# Side-chain substitutions in a minibinder against TrmB

The target is the bacterial sugar-specific transcriptional regulator TrmB, or possibly one domain of it, with the sequence: MAKTKAKKPDRHLTSKTPSNTPQAHHEGETSHGWTFLTNHSHVLILLDTNSELVLREVAARVGITERAVQRIVHDLEEGGFIEIERVGRKNRYVVHKDQPLRHSIEAHRKIGDLLKLVSGK

The starting design is a 71-residue minibinder with the sequence: SPPPPLTKRERVIVTLIYGAVMILAEQRPGRKDLFDDVAALRRAGRRFNRGDDRAAADIVEAADRIIRKLQ

Modelled complex:
């Protein structure tokens, strides 16, 4: 009996999407790394705009694995940028918009300032 | 003597600043006045992703220039 794993690499996104999102896909980038730096912000924005989103759906919208979303959510919670409440059978995410974005070089901005720019424009 | 490495929380802060400002810039593809600052932000992000914590200052500075142009 032959056990051939790893045979289905092609997770096809459904190719039925007719009109489209501008292509934000970056297949073919070999020096990767810079694009994954936006994932924390994408997750935060999604949870701020839809506080009861299921993390599997967050993963689909950001284009990463659910495990990667869980790690990002953990980072955000550990840093004090979100709070997780249990509401019935769902999580509800509360974004702490008054948290300062202090870095040792300093920024006077708060998370809420950046979120308003992204969503209010 | 070099400055101490960023804490984990500081790395998350820099990552959030980078990501939010890149998303802002992507929403405005016709703003040609942002191109040089976006390129600088991207370059600093690549250095930061490779572990160069000194790139954090460059990220914050380029992000600030972009935000000021958008306000």

The site combines helical and loop surfaces of the target. Its helices present His40, Ser41 and His42, the acidic pair Asp75 and Glu78, and the hydrophobic Leu114, Leu117 and Val118, while its loops contribute Trp34 to Leu37, Phe81 and Leu101 to Arg109. The binder lays its first helix across this surface, with additional contacts from its second and third helices.

All structures and outcomes described here are computed, and none has been checked by experiment. Each step compares a variant with the baseline, the best design up to that point.

## Step 1: Alanine in place of Leu24

As a variant of the starting design, the binder with alanine in place of Leu24 is predicted to bind far more strongly. Leucine at this first-helix position rests against target Leu117 and Val118, whereas alanine keeps only Leu117. Binder Arg28 gains a hydrogen bond to the backbone of target Leu117, and binder Ile67 meets the same residue. Binder Arg9 trades a hydrogen bond with target Gln99 for contact with Phe81. The smaller side chain may let its neighbours settle closer to the target. The variant becomes the baseline.

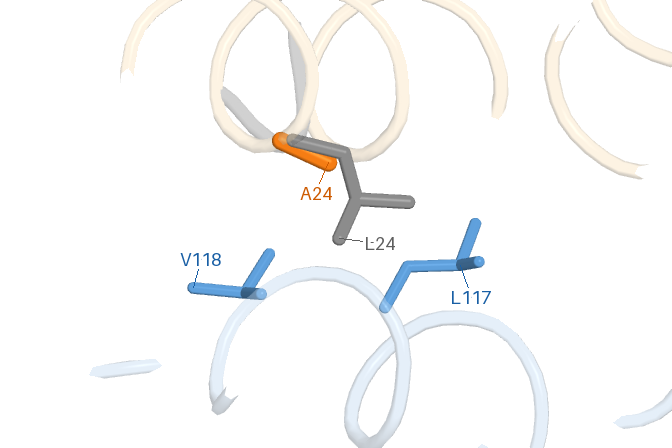
Alanine (orange) in place of Leu24 (gray) beside target Leu117 and Val118 (blue), with the old binder laid onto the new pose. These views use one predicted model apiece and draw its polar contacts as dashes; only those that persist from model to model count as bonds in the text.

## Step 2: Glutamate in place of Asn49, tyrosine in place of Val60

With glutamate in place of Asn49 and tyrosine in place of Val60, the variant is expected to outperform the baseline. In the second helix, Asn49 only grazes target Gly33, Phe36 and Leu37, while the longer glutamate lies against the latter two. In the third helix, Val60 has no stable partner and tyrosine just reaches target Arg102. Binder Asp64 also comes near the similarly charged target Glu106. The contacts suggest a larger role for glutamate, but neither substitution is isolated. Both are carried forward.

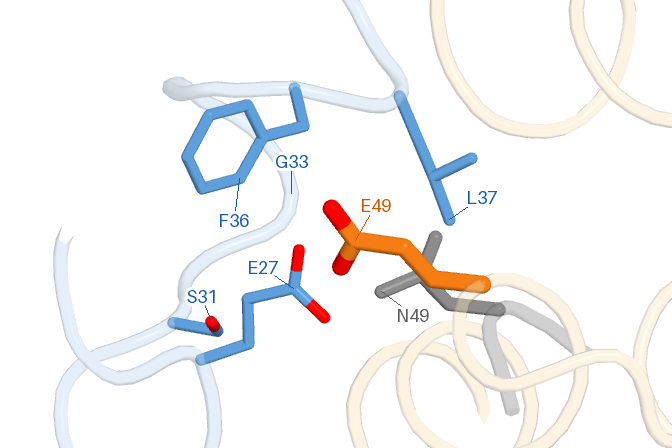
Glutamate in place of Asn49, with target Glu27, Ser31, Gly33, Phe36 and Leu37.

## Step 3: Glutamine in place of Glu10

Glutamine in place of Glu10 is predicted to preserve affinity. The first-helix glutamate makes no lasting target contact, and glutamine only brushes target His103. Binder Arg9 regains its hydrogen bond to target Gln99 without evident benefit. The charge at position 10 seems to matter little, and the baseline stands.

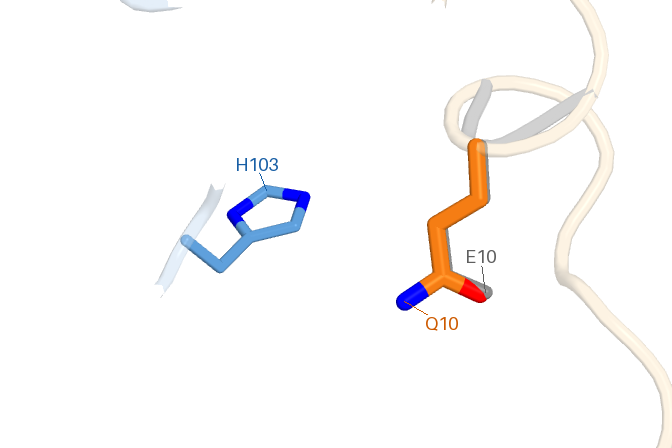
Glutamine in place of Glu10 near target His103, with the old binder laid onto the new pose.

## Step 4: Aspartate in place of Tyr18, isoleucine in place of Met22

The variant with aspartate in place of Tyr18 and isoleucine in place of Met22 is modelled as a weaker binder. Both positions lie in the first helix. The tyrosine covers target Leu37 and Thr38, whereas aspartate scarcely reaches Leu37. Isoleucine takes up those two residues but abandons methionine's contact with target Trp34, and binder Thr15 loses target Leu37. A short, charged side chain probably suits this patch less well than a ring, although either substitution could be responsible. Neither is kept.

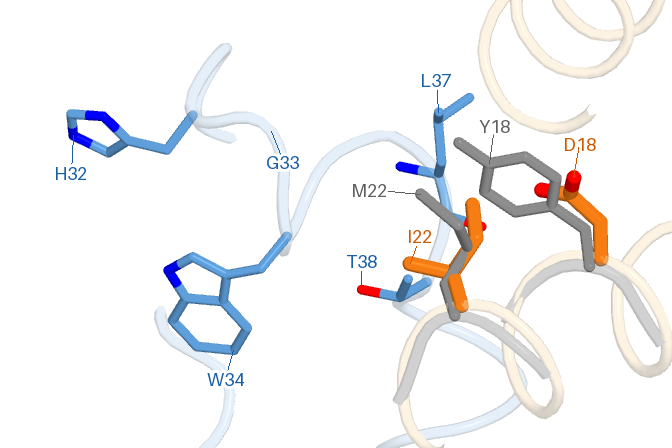
Aspartate in place of Tyr18 and isoleucine in place of Met22, with target residues including Trp34, Leu37 and Thr38.

## Step 5: Histidine in place of Leu16, tyrosine in place of Glu26

Histidine in place of Leu16 with tyrosine in place of Glu26 leaves the baseline as much the better predicted binder. Leu16 sits among target His40, Leu44, Leu76 and Phe81, and its backbone hydrogen-bonds to target Ser41. Glu26, further along the same helix, has no regular partner. The variant cannot be placed reliably, so its contacts are unknown. A polar ring in a largely hydrophobic pocket is the likelier cause, though tyrosine may contribute. The pair is set aside.

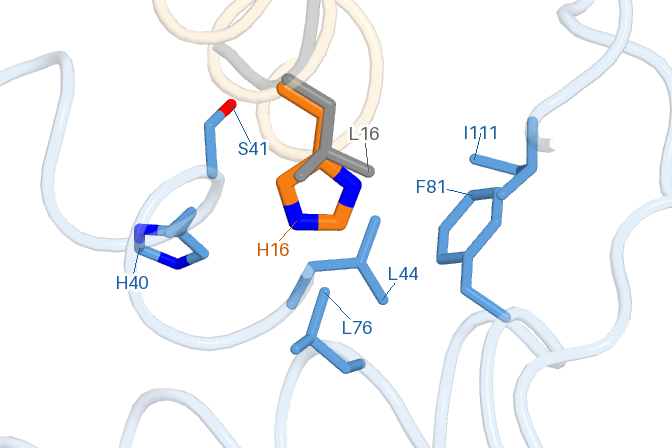
Histidine in place of Leu16, laid onto the earlier design's pose among target His40, Ser41, Leu44, Leu76, Phe81 and Ile111.

## Step 6: Methionine in place of Ala24

Methionine in place of Ala24 is computed to be affinity-lowering. Alanine touches target Leu117, and methionine extends to Val118 as well. However, binder Ile23 and Gln27 both lose their packing against that valine, and binder Glu49 loses target Leu37. Together with step 1, this suggests that a bulky residue at position 24 makes its contacts at its neighbours' expense. Alanine stays.

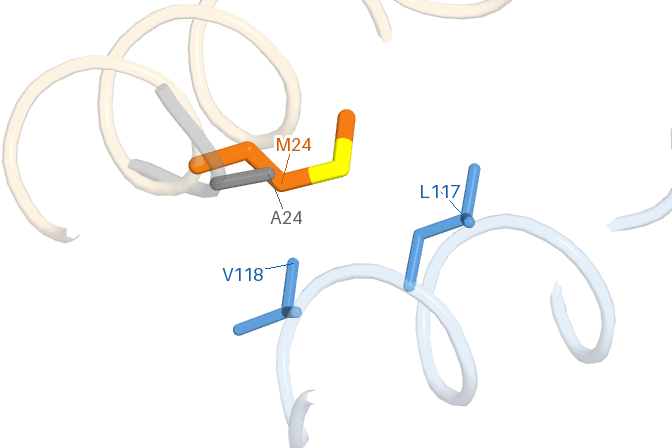
Methionine in place of Ala24, beside target Leu117 and Val118.

## Step 7: Serine in place of Arg42

The variant with serine in place of Arg42 is predicted to be about as effective a binder as the baseline. Neither side chain engages the target consistently from this second-helix position, which probably explains why length and charge can both be given up. The baseline is unchanged.

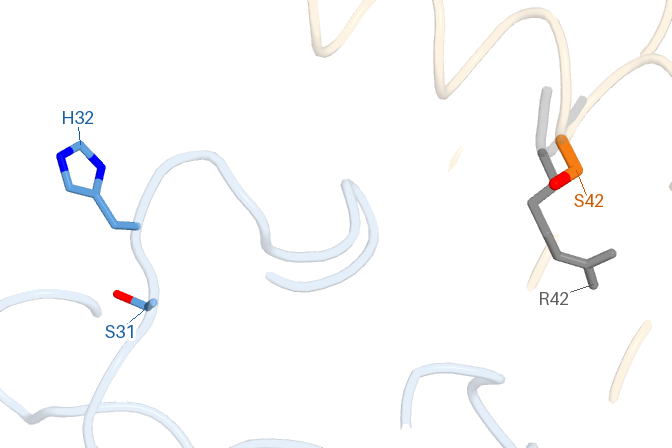
Serine in place of Arg42, with target Ser31 and His32.

## Step 8: Arginine in place of Ile23, asparagine in place of Glu26

With arginine in place of Ile23 and asparagine in place of Glu26, predicted binding falls far below the baseline's. Ile23, in the first helix, fits against target Ser41, His42 and Val118. Arginine retains the last two and hydrogen-bonds to His42, but the backbones of binder Leu16 and Ala20 lose their bonds to target Ser41. Position 26 remains without a stable contact. The long, charged arginine plausibly shifts the helix at a cost its new bond cannot repay, although it is not tested alone. Both substitutions are dropped.

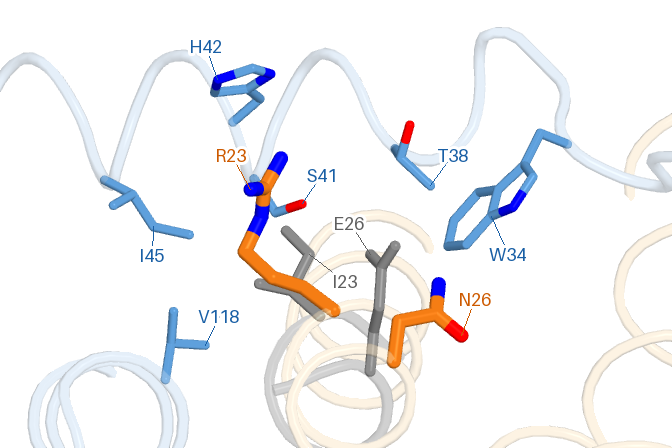
Arginine in place of Ile23 and asparagine in place of Glu26, with target residues including Ser41, His42, Ile45 and Val118.

## Step 9: Glutamate in place of Asp58

Glutamate in place of Asp58 is modelled as affinity-preserving. This third-helix position lies away from the target with either residue, and the charge is conserved. The bond from binder Arg9 to target Gln99 reappears, again with no clear effect. The baseline keeps aspartate.

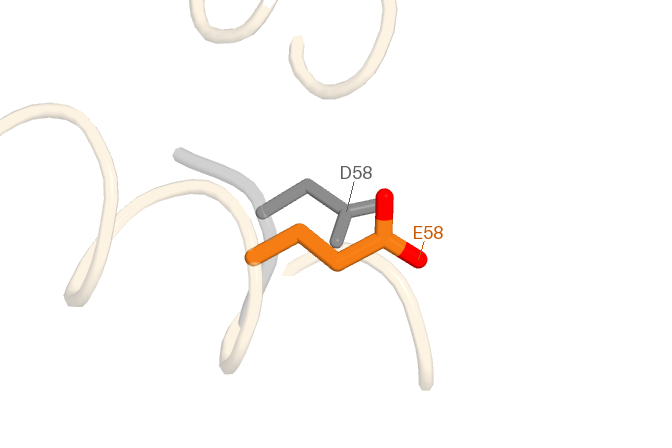
Glutamate in place of Asp58, with no target residue close enough to be drawn.

## Step 10: Threonine in place of Arg9

Threonine in place of Arg9 gives a far weaker predicted binder. From the start of the first helix, arginine hydrogen-bonds to the backbone of target Gly79 and lies against Gly79 and Phe81. Threonine makes only glancing contact with the glycine. At the other end of the helix, binder Ile23 and Gln27 lose their hold on target Val118. Threonine appears too short to secure this edge of the site, with effects along the whole helix. Arginine is retained.

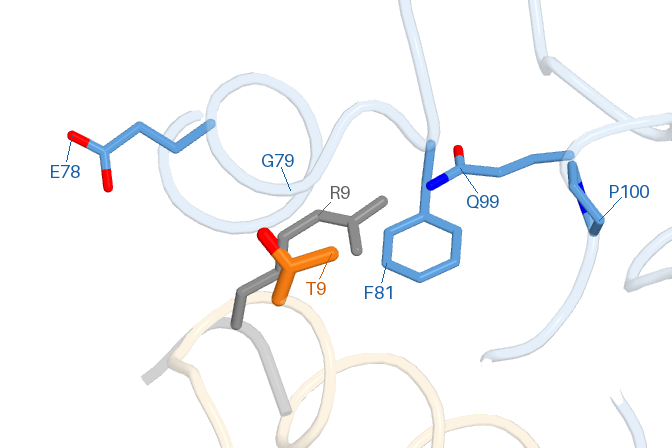
Threonine in place of Arg9, with target Glu78, Gly79, Phe81, Gln99 and Pro100.

## Step 11: Lysine in place of Arg9, glutamine in place of Arg42

With lysine in place of Arg9 and glutamine in place of Arg42, the variant is expected to roughly match the baseline. Lysine loses target Phe81 but keeps both the packing and the backbone hydrogen bond at target Gly79. Binder position 42 still has no steady partner. Set against threonine, this suggests that position 9 needs a long, basic hydrogen-bond donor, which either arginine or lysine can supply. The baseline remains as it is.

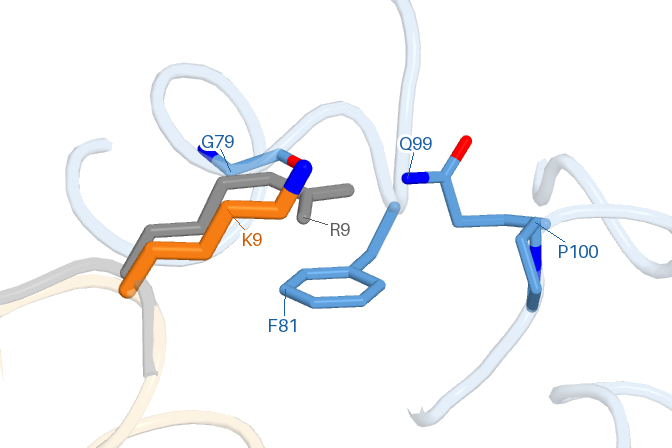
Lysine in place of Arg9, with target Gly79, Phe81, Gln99 and Pro100.

## Step 12: Arginine in place of Ile23, lysine in place of Gly45

Arginine in place of Ile23 with lysine in place of Gly45 is predicted to lower affinity sharply. In the baseline, Ile23 meets target Ser41, His42 and Val118, and Gly45 in the second helix skims target Leu37. No dependable arrangement emerges for the variant. A second large loss involving Arg23 strengthens the case against it, but lysine might also crowd the target loop. Neither is adopted.

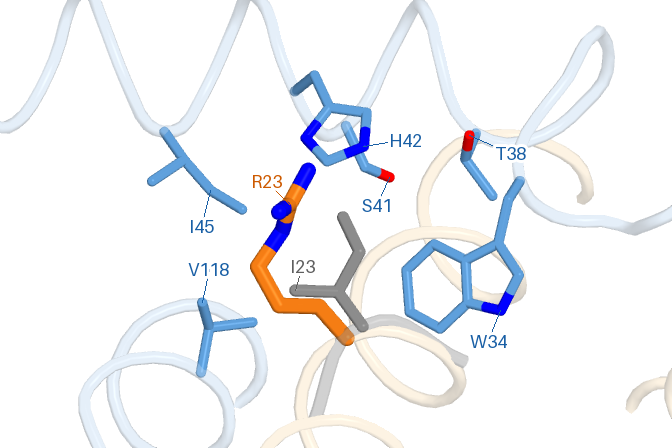
Arginine in place of Ile23, laid onto the earlier design's pose near target Ser41, His42, Ile45 and Val118.

## Step 13: Glycine in place of Ile17, isoleucine in place of Ala24

The variant with glycine in place of Ile17 and isoleucine in place of Ala24 is computed to be a much weaker binder. The original residues contact target Leu101 and Leu117 respectively, and the variant's placement is too uncertain to describe. Glycine removes a hydrophobic side chain and tends to destabilize helices, while isoleucine adds bulk where leucine and methionine both fare worse than alanine. Either could explain the loss, and the baseline stands.

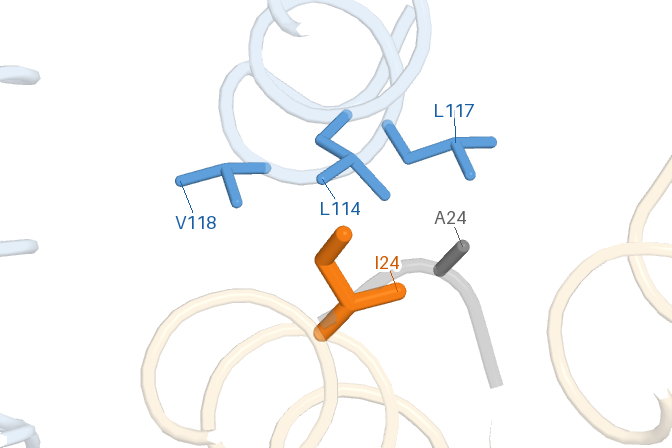
Isoleucine in place of Ala24, with target Leu114, Leu117 and Val118.

## Step 14: Threonine in place of Gly19, tryptophan in place of Gln27

Threonine in place of Gly19 with tryptophan in place of Gln27 leaves the baseline far ahead in predicted binding. In the first helix, Gly19 lightly touches target Leu37, Thr38 and Ser41, and Gln27 rests on target Val118 and hydrogen-bonds to its backbone. The variant yields no trustworthy model of the complex. Threonine may lack room, and tryptophan may forfeit the hydrogen bond, but their effects cannot be separated. Both are discarded.

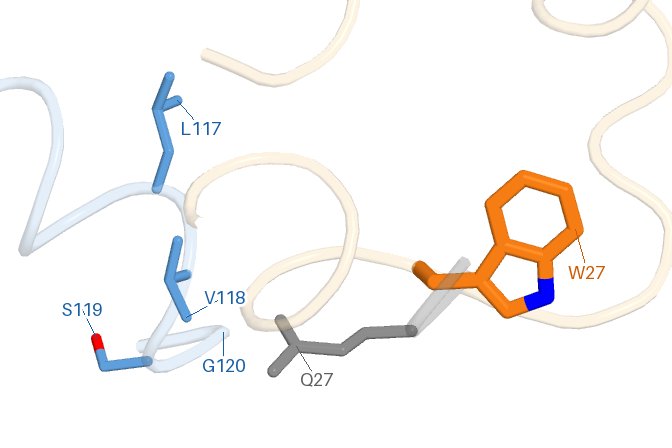
Tryptophan in place of Gln27, laid onto the earlier design's pose beside target Leu117, Val118, Ser119 and Gly120.

## Step 15: Glutamate in place of Ile13

Glutamate in place of Ile13 is predicted to be affinity-enhancing. The first-helix isoleucine lies against target Phe81, Leu101 and Arg102. Glutamate keeps Leu101 and adds hydrogen bonds to the backbone of target Arg102 and His103. Binder Glu10 now meets target His103, and binder Glu61 and Asp64 reach target Ile105. Loops often leave backbone amides free, and the carboxylate probably satisfies these as a hydrocarbon cannot. This variant becomes the baseline.

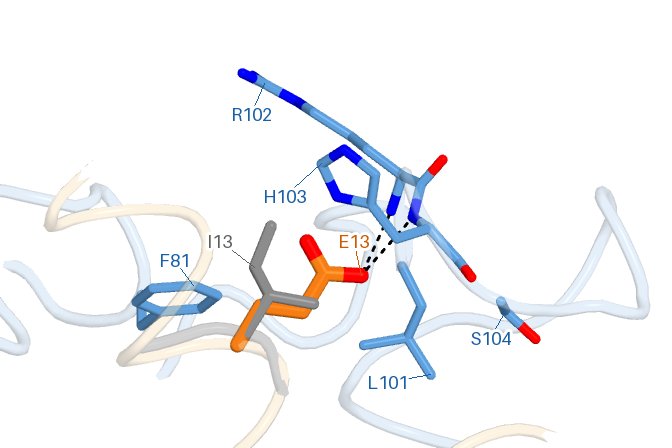
Glutamate in place of Ile13, with target Phe81 and Leu101 to Ser104.

## Step 16: Leucine in place of Ala20, valine in place of Tyr60

The variant with leucine in place of Ala20 and valine in place of Tyr60 is a stronger predicted binder. In the first helix, alanine contacts target Leu114 and bonds through its backbone to target Ser41. Leucine preserves both interactions and also nestles against target Ser41, Ile45, Ile111 and Leu115. The restored valine keeps tyrosine's contacts with target His103 and Ile105 and adds Ser104.

Elsewhere, binder Arg9 leaves target Gly79 and Phe81 for a hydrogen bond to the backbone of Glu78, and binder Glu13 gains contact with target Phe81 and a further bond to His103. Better filling of a hydrophobic pocket by leucine is a plausible explanation, though neither substitution is tested alone. Both are carried forward.

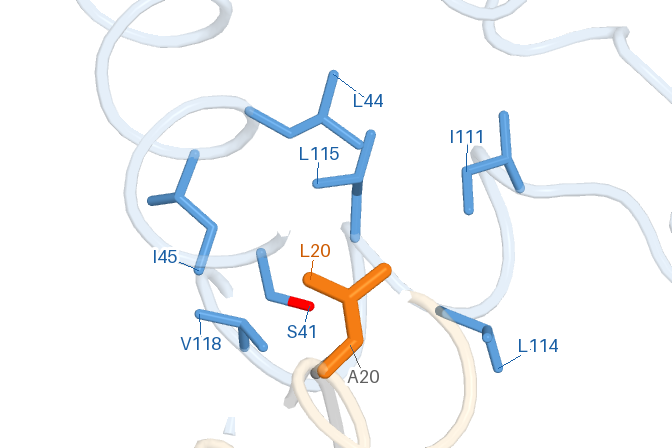
Leucine in place of Ala20, among target residues including Ser41, Ile45, Ile111, Leu114 and Leu115.

## Step 17: Histidine in place of Arg28

With histidine in place of Arg28, the variant is expected to bind about as well as the baseline. Arginine, in the loop after the first helix, hydrogen-bonds to the backbone of target Leu117, whereas histidine makes no persistent contact. Binder Arg68 also comes near the like-charged target Arg109. The lost bond appears dispensable, and the baseline keeps arginine.

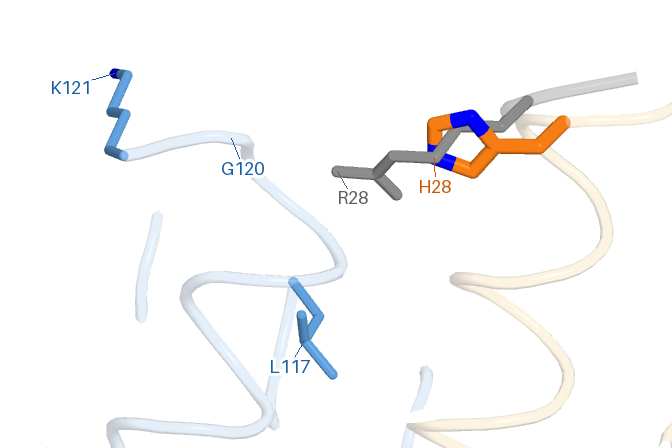
Histidine in place of Arg28, with target Leu117, Gly120 and Lys121.

## The design with Glu13, Leu20, Ala24 and Glu49

The best design in the series comes from step 16, and is predicted to bind far better than the start, with a confidently modelled interface. It carries glutamate in place of Ile13, leucine in place of Ala20, alanine in place of Leu24 and glutamate in place of Asn49.

Its sequence is: SPPPPLTKRERVEVTLIYGLVMIAAEQRPGRKDLFDDVAALRRAGRRFERGDDRAAADIVEAADRIIRKLQ

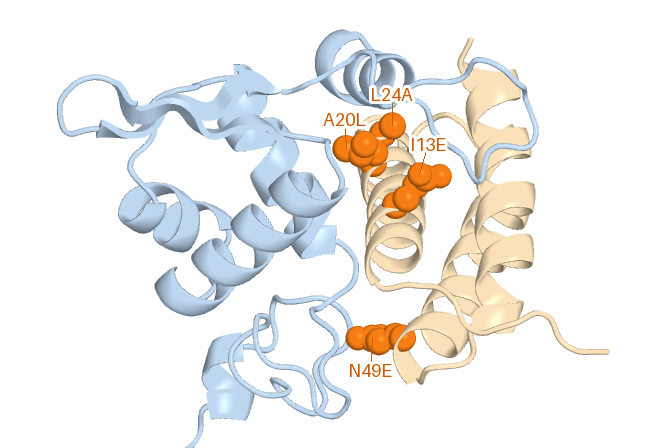
The whole final complex, with the target in pale blue, the binder in pale orange and the side chains that differ from the start as orange spheres.

## What the predictions favor against TrmB

The predictions favor an interface carried by the binder's first helix, with a hydrophobic centre. Leu16 sits against target Leu44, Leu76 and Phe81, Leu20 against target Ile45, Ile111, Leu114 and Leu115, and Ile23 against target His42 and Val118. The backbones of both binder leucines bond to target Ser41, and binder Tyr18 covers target Leu37 and Thr38. Position 24 does best when small, as alanine.

Around this centre, the favored side chains are polar ones that reach the target's backbone: arginine or lysine at position 9 and glutamate at position 13. Binder Gln27 bonds similarly to target Val118, and binder Lys8 and Asp64 form salt bridges, though none of these three is tested in isolation. Binder positions 10, 28, 42 and 58 tolerate the substitutions tried.

The predictions argue most directly against bulk at position 24 and a short side chain at position 9. On the less certain evidence of paired substitutions, they also disfavor histidine at 16, glycine at 17, aspartate at 18, arginine at 23, and larger residues at 19 and 27.